# Designing a minibinder for a DUF2155 domain-containing protein

The target is a DUF2155 domain-containing protein; "DUF" marks a domain of unknown function. The binder is a 94-residue helical minibinder, altered step by step, with each variant compared against the best design so far, the reference. Structures and binding changes alike are computed, taken from how a structure prediction model scored each variant's interface, and nothing here was measured.

Target sequence: MIRKLCLGLALLAAPLQAQEATNTGTGAVLRGLDKLTGRAYDIEMRAGETAQFARTEISLQECRYPEGDPAGDAFAFLTVREAGNAEPVFRGWMIASSPALNAMDHQRYDVWVLRCTTS

Starting binder, the first reference: SRELRRALRRLAAAIGRNFPPERESEDAFQAIDAMVHLLPLIEALERGPDVSPEEIRRRARAFLGSIPERIQARAFADLSEEDRRRVVAFLRSQ

Structure prediction before any mutation:
Amino acid sequence: MIRKLCLGLALLAAPLQAQEATNTGTGAVLRGLDKLTGRAYDIEMRAGETAQFARTEISLQECRYPEGDPAGDAFAFLTVREAGNAEPVFRGWMIASSPALNAMDHQRYDVWVLRCTTS
Amino acid sequence: SRELRRALRRLAAAIGRNFPPERESEDAFQAIDAMVHLLPLIEALERGPDVSPEEIRRRARAFLGSIPERIQARAFADLSEEDRRRVVAFLRSQ
Repeated sequence: MIRKLCLGLALLAAPLQAQEATNTGTGAVLRGLDKLTGRAYDIEMRAGETAQFARTEISLQECRYPEGDPAGDAFAFLTVREAGNAEPVFRGWMIASSPALNAMDHQRYDVWVLRCTTS
Repeated sequence: SRELRRALRRLAAAIGRNFPPERESEDAFQAIDAMVHLLPLIEALERGPDVSPEEIRRRARAFLGSIPERIQARAFADLSEEDRRRVVAFLRSQ
């Protein structure tokens, strides 16, 4: 007698995707750029804080970093609002290793994450 | 193409904005992982003819293997109809 029931399931087995384990930092160091003047500013924030950068308000919800390699990358959830606008100009995860691909869409200002802080 | 790259960047943004940190959910972790796989595909397409079609397919398949169905569904729903059609057509061709 043939035991063929298990063969069909083996053909549909998807590879398990190894998820990147992360730890949560206490905050982040961001960089703000005024594209008109070319000046850049480092902005240190704790998770849960809101800070001003020029005419924008930056809220940091969380910064995560790869487990075992805190200097390797950073993933920050940011909301950036411009005065007078109800909709944020940016909301989402930013990845430090790819700032140009996740850059905020703003005519004058740019903000991105450099690293998480852990102290 | 330039239009495809823009649509994929908008997909990355949609993944990033729709899954904020939440204590009782794996969604943020899974969204970050999907973004980590999507960005190399976008980078390869930006380099254009310097990157082989086989490498493009490899990166596209890695992205599709990294994104759970519910993350994909929500992120794609947040795209414009035009961007969604363009991205789906591209990914299906890989």

## The site and the starting contacts

The target's site centers on strands carrying Phe75, Phe77, Trp93 and Ile95. On one side lies a polar stretch, Gln19 to Thr22; on another, a loop with Ala100 and Leu101.

In the starting model, the binder's helix 2 covered much of this surface. Its Ala28, Ile32 and Met35 met the target's Trp93, Val36 met Phe75, and Leu39 reached Ile95, Ser98 and Leu101. The loop before it placed Pro20 on Phe77 and Pro21 against Gln61, Glu62, Phe77 and Trp93. The backbones of Gly16, Arg17 and Phe19 hydrogen-bonded to the target's strands.

## Arg17 and the start of helix 2

The first step combined Arg17Asp, at the end of helix 1, with Gln30Thr in helix 2. The pair ranked far lower than the reference, which stayed in place. Arg17 had used its backbone to hydrogen-bond to the target's Arg91, while Gln30 had only grazed Gln19. The variant gave no reliable binding pose, and the old contacts don't explain why.

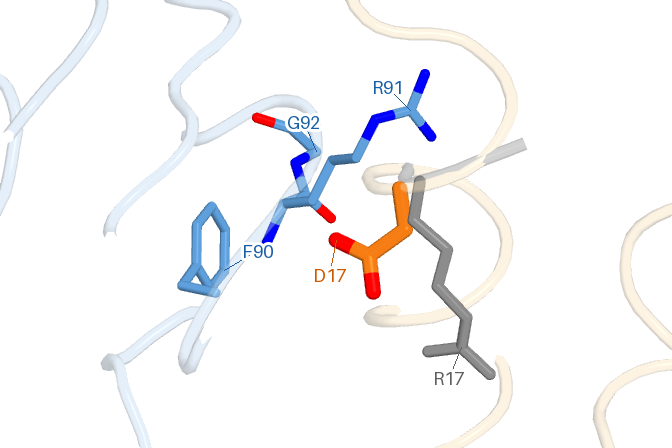
Arg17Asp near the target's Phe90, Arg91 and Gly92, with the old side chain in gray, the new one in orange and target residues in blue. Only one of the repeated predictions is pictured each time, with dashes for its possible hydrogen bonds; the text goes by what most predictions agree on, which may be fewer bonds.

Next came Phe29Glu in helix 2 and Phe76Leu in helix 4. This variant outperformed the reference in silico and replaced it. Phe29 had rested on the target's Gln19, Glu20 and Ala21; Glu29 instead hydrogen-bonded to Thr22, both its side chain and its backbone. A polar side chain probably suits this polar edge better, though the two mutations were not separated. Residue 76 had no steady contact before or after. Asp33 now sat close to Glu20, a pairing of like charges.

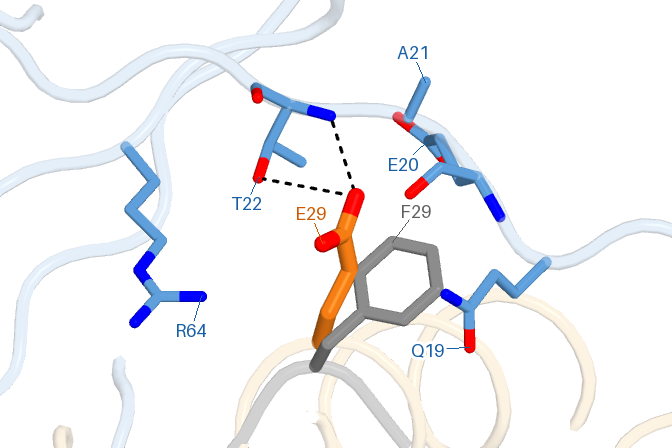
Phe29Glu beside the target's Gln19, Glu20, Ala21, Thr22 and Arg64.

Arg17Tyr was then paired with His37Arg in helix 2. It ranked far below the reference, which was kept. Arg17's backbone bond to Arg91 was again the contact at stake, and His37 had no steady one. With no dependable pose for the variant, the cause stays open.

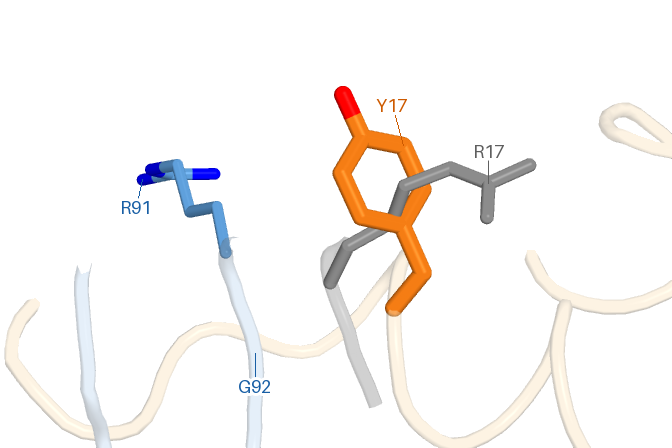
Arg17Tyr near the target's Arg91 and Gly92.

The following step changed neighbors in helix 2: Ala28Gln and Glu29Gly. Together they underperformed the reference in silico, so it was retained. Gln28 still lay against Trp93, as Ala28 had. Gly29, however, lost both hydrogen bonds to Thr22 and only brushed Gln19, while the backbone of Gln30 gained a hydrogen bond to Gln19. Glycine has no side chain to replace Glu29's bonds, which may account for the drop.

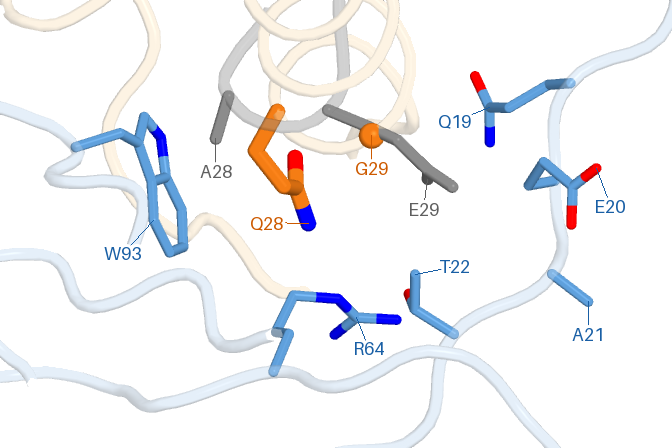
Ala28Gln and Glu29Gly near the target's Gln19, Glu20, Ala21, Thr22, Arg64 and Trp93.

## The Pro21 loop and its surroundings

Ala12Pro in helix 1 was tested with Pro21Arg in the loop. The variant ranked far lower, leaving the reference unchanged. Ala12 had no steady contact, but Pro21 touched Gln61, Glu62, Phe77 and Trp93. No trustworthy pose emerged. Proline fits poorly inside a helix, so Ala12Pro may have contributed as well as the loss of Pro21.

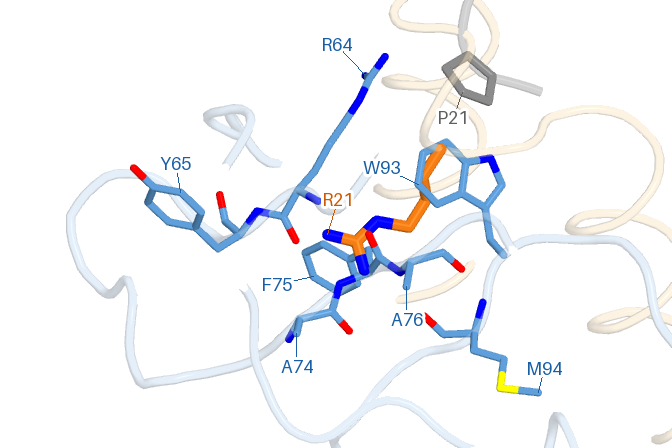
Pro21Arg near the target's Arg64, Tyr65, Ala74, Phe75, Ala76, Trp93 and Met94.

Asp33Met in helix 2 and Ala62Glu in helix 3 followed. The variant ranked level with the reference, which was not replaced. Asp33 had lain against Gln19 and Glu20, its negative charge close to Glu20's. Met33 kept the contact with Glu20 and added Phe75, and Glu29 now also rested on Thr22. Residue 62 had no steady contact either way. Losing the like charge may have been offset by putting a greasy side chain at a polar edge.

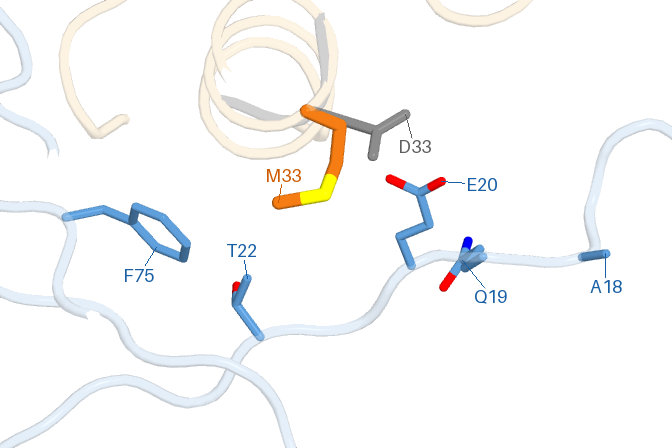
Asp33Met near the target's Ala18, Gln19, Glu20, Thr22 and Phe75.

Another step joined Arg17Lys to Ser66Val in helix 3. Its rank was essentially unchanged, and the reference stayed. The backbone bond from residue 17 to Arg91 was gone, leaving Lys17 in light contact with Phe77, Arg91 and Gly92. Ser66's slight touch on Gln17 disappeared, as did Leu39's contact with Ile95. Lysine keeps arginine's positive charge, which may be why it was tolerated.

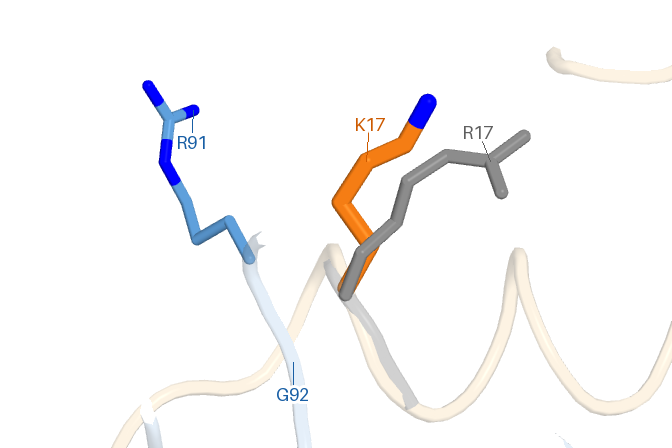
Arg17Lys near the target's Arg91 and Gly92.

Pro21Phe was then combined with Met35Ile in helix 2. The pair ranked far lower, and the reference carried on. Both positions touched Trp93, Pro21 alongside Gln61, Glu62 and Phe77, and Met35 alongside Ile95. The model gave no convincing pose. Phenylalanine is much bulkier than proline and may not fit, but Met35Ile could share the blame.

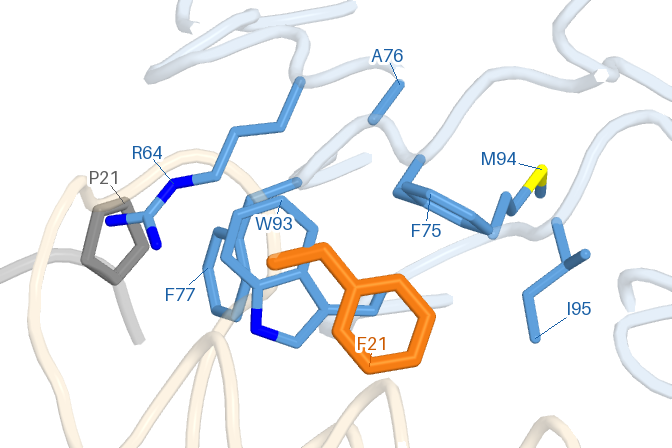
Pro21Phe near the target's Arg64, Phe75, Ala76, Phe77, Trp93, Met94 and Ile95.

## Helix 2 between the polar edge and Trp93

Glu29Arg and Ile32Tyr came next, both in helix 2. This variant fell far behind the reference, which was retained. Glu29 had bonded to Thr22, and Ile32 had filled a place against Phe75 and Trp93. Neither new side chain could be placed with confidence. Tyr32 is larger and more polar than isoleucine, a possible reason, though reversing the charge at 29 may matter too.

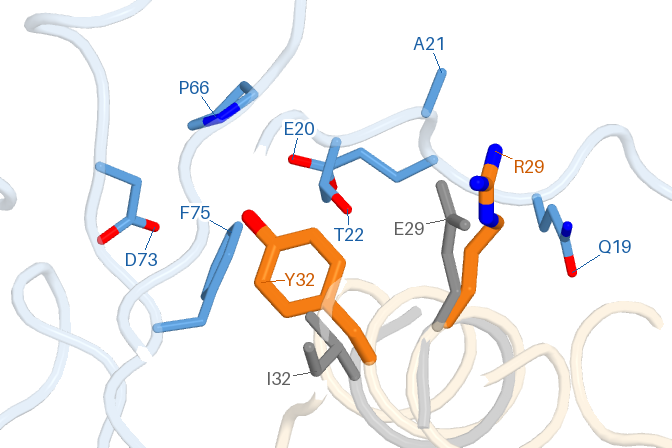
Glu29Arg and Ile32Tyr near the target's Gln19, Glu20, Ala21, Thr22, Pro66, Asp73 and Phe75.

A gentler pair, Glu29Gln with Asp33Ser, was tried in the same helix. It performed on a par with the reference in silico, so nothing was carried forward. Gln29 gave up the bonds to Thr22 but hydrogen-bonded to the backbone of Glu20. Ser33 made only light contact with Gln19 and Glu20. Elsewhere, Gly65 gained a backbone-to-backbone hydrogen bond with Gln17, and Val88 and Leu91 reached Leu11. Glutamine is close to glutamate in size and still polar, which probably helped it stand in.

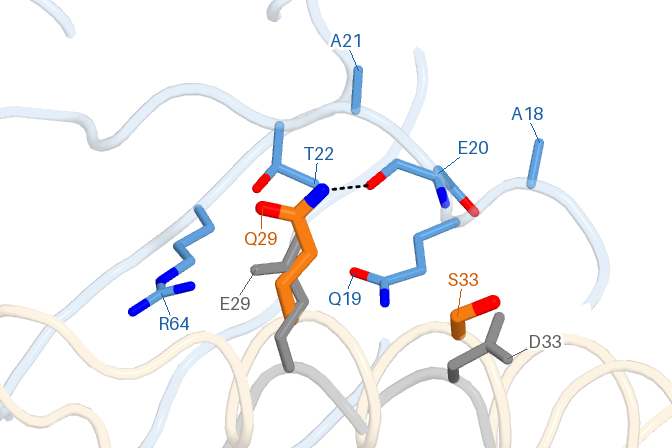
Glu29Gln and Asp33Ser near the target's Ala18, Gln19, Glu20, Ala21, Thr22 and Arg64.

Arg9Tyr in helix 1 and Phe19Ile in the loop made up the next variant. It ranked far lower, and the reference held. Arg9 had rested on Leu101, whereas Tyr9 touched Ala100 and Leu101 only lightly. Ile19 preserved the backbone hydrogen bond to Trp93. These modest differences don't account for so large a fall.

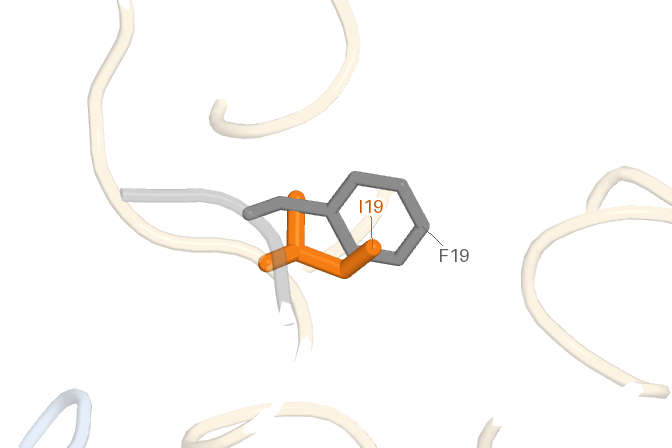
Phe19Ile in the loop between helices 1 and 2.

Pro20Asn in the loop was paired with Ala28Phe in helix 2. The result was a far lower rank, with the reference unchanged. Pro20 had sat on Phe77 and Ala28 on Trp93; the variant had no reliable pose. The small alanine may leave too little room for phenylalanine's bulk, though Pro20Asn could also be responsible.

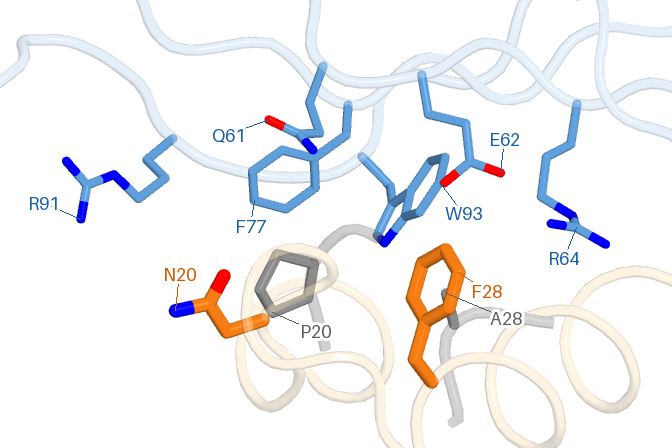
Pro20Asn and Ala28Phe near the target's Gln61, Glu62, Arg64, Phe77, Arg91 and Trp93.

## From the Leu101 loop back to Pro21

Two tryptophans were introduced together: Ile42Trp near the end of helix 2 and Glu69Trp in helix 4. The variant ranked about equal to the reference, which kept its place. Trp42 held Leu101 and added Ala100, while Trp69 swapped a faint touch on Leu12 for a contact with Leu9. The binder also shifted, and Leu39 lost Ile95. The added aromatic surface may simply have been balanced by that loss.

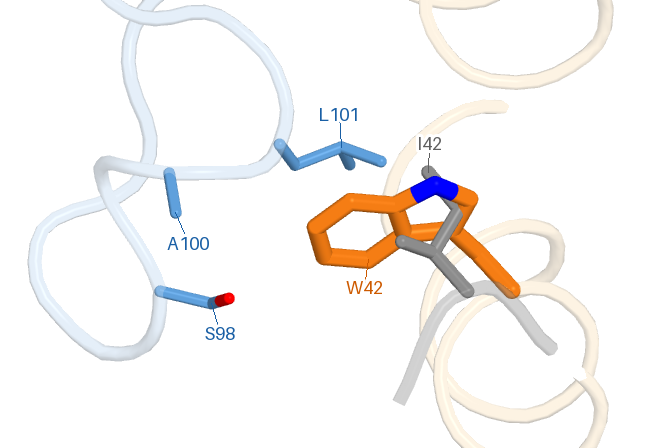
Ile42Trp near the target's Ser98, Ala100 and Leu101.

Ile32Lys and Asp33Ile changed adjacent residues in helix 2. They ranked far below the reference, which remained. Ile32 had lain against Phe75 and Trp93, and Asp33 against Gln19 and Glu20. The model could not settle on a pose. A charged lysine facing two aromatic residues is a plausible cause, but Asp33Ile cannot be cleared.

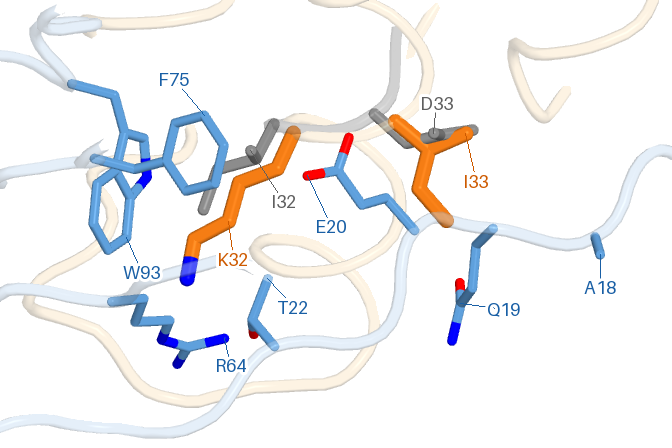
Ile32Lys and Asp33Ile near the target's Ala18, Gln19, Glu20, Thr22, Arg64, Phe75 and Trp93.

Pro21Asn was next joined with Glu29Leu. The variant underperformed by a wide margin in silico, and the reference stood. At stake were Pro21's contacts with Gln61, Glu62, Phe77 and Trp93, along with Glu29's bonds to Thr22. Again there was no dependable pose. Leucine cannot make Glu29's side-chain hydrogen bonds, which may be part of the loss.

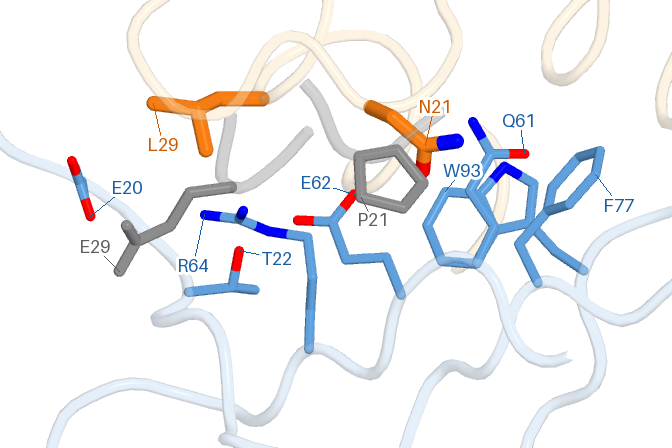
Pro21Asn and Glu29Leu near the target's Glu20, Thr22, Gln61, Glu62, Arg64, Phe77 and Trp93.

Pro21Leu and Val36Leu were then tested together. They too ranked far lower, without displacing the reference. Pro21 had its four target neighbors, and Val36 lay on Phe75. Both replacements are greasy, so lost hydrophobic character does not explain the missing pose; the extra size might.

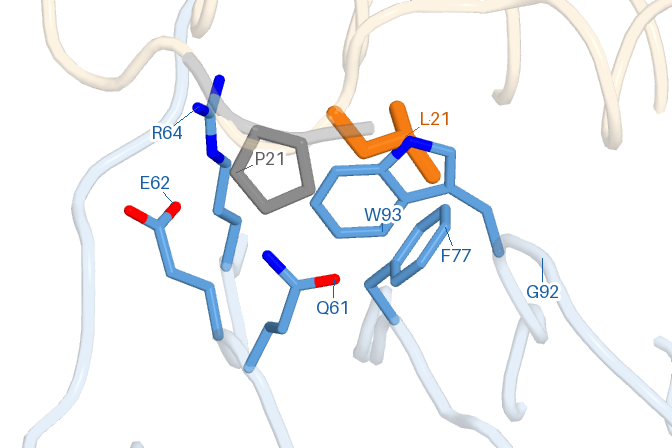
Pro21Leu near the target's Gln61, Glu62, Arg64, Phe77, Gly92 and Trp93.

## Asn33, Met35 and the loop once more

Asp33Asn and Leu39Ala both fell in helix 2. The variant ranked higher than the reference and became the new one. Asn33 kept Gln19 but no longer touched Glu20, and Ala39 kept only Leu101 of its three earlier contacts. The binder shifted: Met35 reached Leu101, and Gly65 formed a backbone-to-backbone hydrogen bond with Gln17, while Glu29 lost its bond to Thr22's backbone. Removing the negative charge near Glu20 may have helped, but Met33 and Ser33 did that without a gain, so charge alone is not the answer.

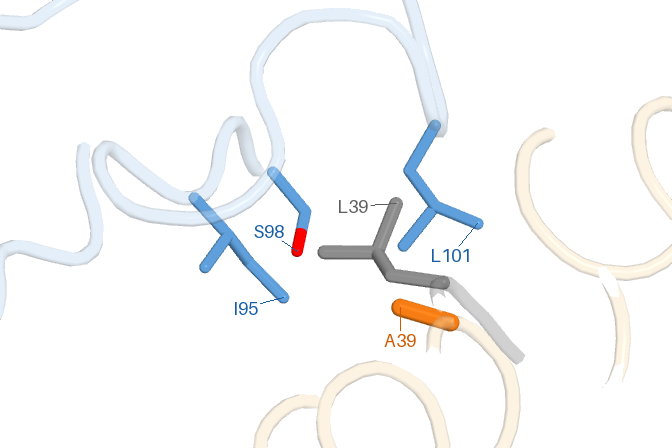
Leu39Ala near the target's Ile95, Ser98 and Leu101.

Pro21Asn returned, now with Glu81Tyr in helix 5. Against the new reference it ranked far lower and was not adopted. Asn21 had no steady contact, and the backbone bonds from Arg17 to Arg91 and from Phe19 to Trp93 vanished. Pro20's new contact with Trp93 and Glu29's bond to Thr22's backbone did not make up for this. Residue 81 touched nothing steadily in either model, so the loss of Pro21 is the likelier cause.

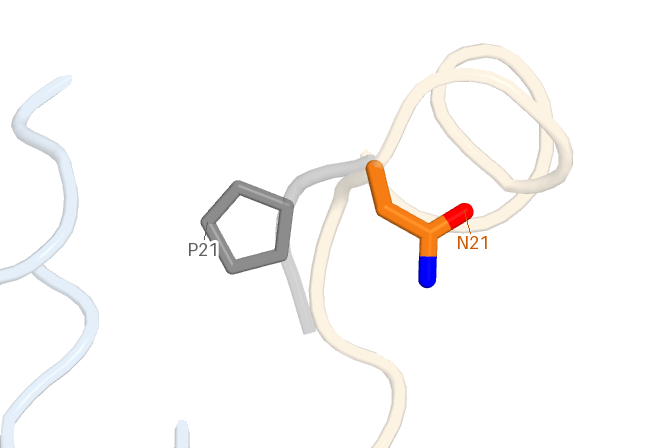
Pro21Asn in the loop between helices 1 and 2.

Met35Arg in helix 2 was combined with Arg84Ala in helix 5. The pair ranked far lower, so the reference was kept. Met35 had lain against Trp93 and Leu101, while Arg84 had no steady contact. The variant yielded no reliable pose, perhaps because a charged arginine suits that greasy spot badly.

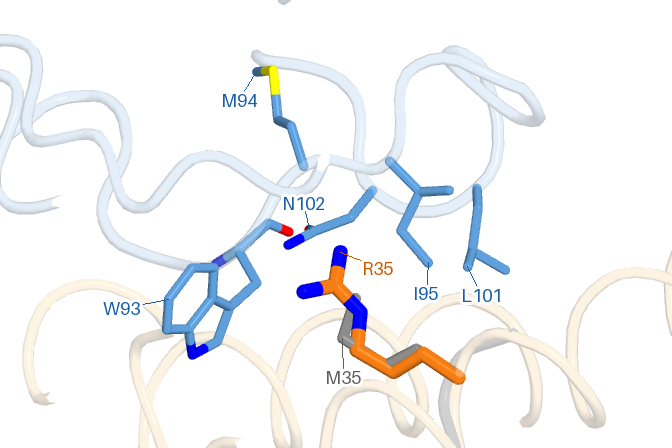
Met35Arg near the target's Trp93, Met94, Ile95, Leu101 and Asn102.

## The best design and what this target wants

The best design carries Phe29Glu, Asp33Asn, Leu39Ala and Phe76Leu, and is predicted to far outperform the starting binder.

Best binder: SRELRRALRRLAAAIGRNFPPERESEDAEQAINAMVHLAPLIEALERGPDVSPEEIRRRARAFLGSIPERIQARALADLSEEDRRRVVAFLRSQ

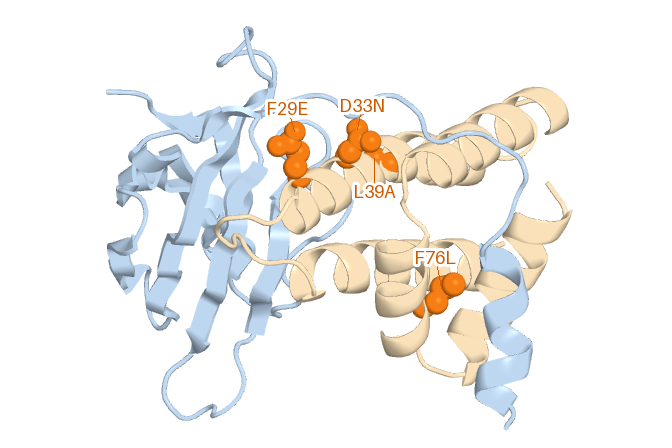
The whole complex, with the target in pale blue, the binder in pale orange and the side chains that differ from the start as orange spheres.

The predictions favor a binder that keeps Pro21 against Gln61, Glu62, Phe77 and Trp93. Arginine, phenylalanine, leucine and asparagine there all ranked far lower, always with a second mutation present. Since they differ in size and polarity, no single property explains it.

Facing Phe75, Trp93 and Leu101, the predictions favor compact or flexible greasy side chains: Ala28, Ile32, Met35 and Val36. Charge at 32 or 35, or extra bulk at 28, is best avoided, though each was tested only in pairs. Position 39 can be as small as alanine.

Along the polar edge from Gln19 to Thr22, position 29 favors glutamate, with glutamine a likely substitute; glycine, leucine and arginine all came with losses. Position 33 is more forgiving, and asparagine appeared in the best design. At position 17, lysine held level where aspartate and tyrosine did not, so a long, positively charged residue is the safer choice.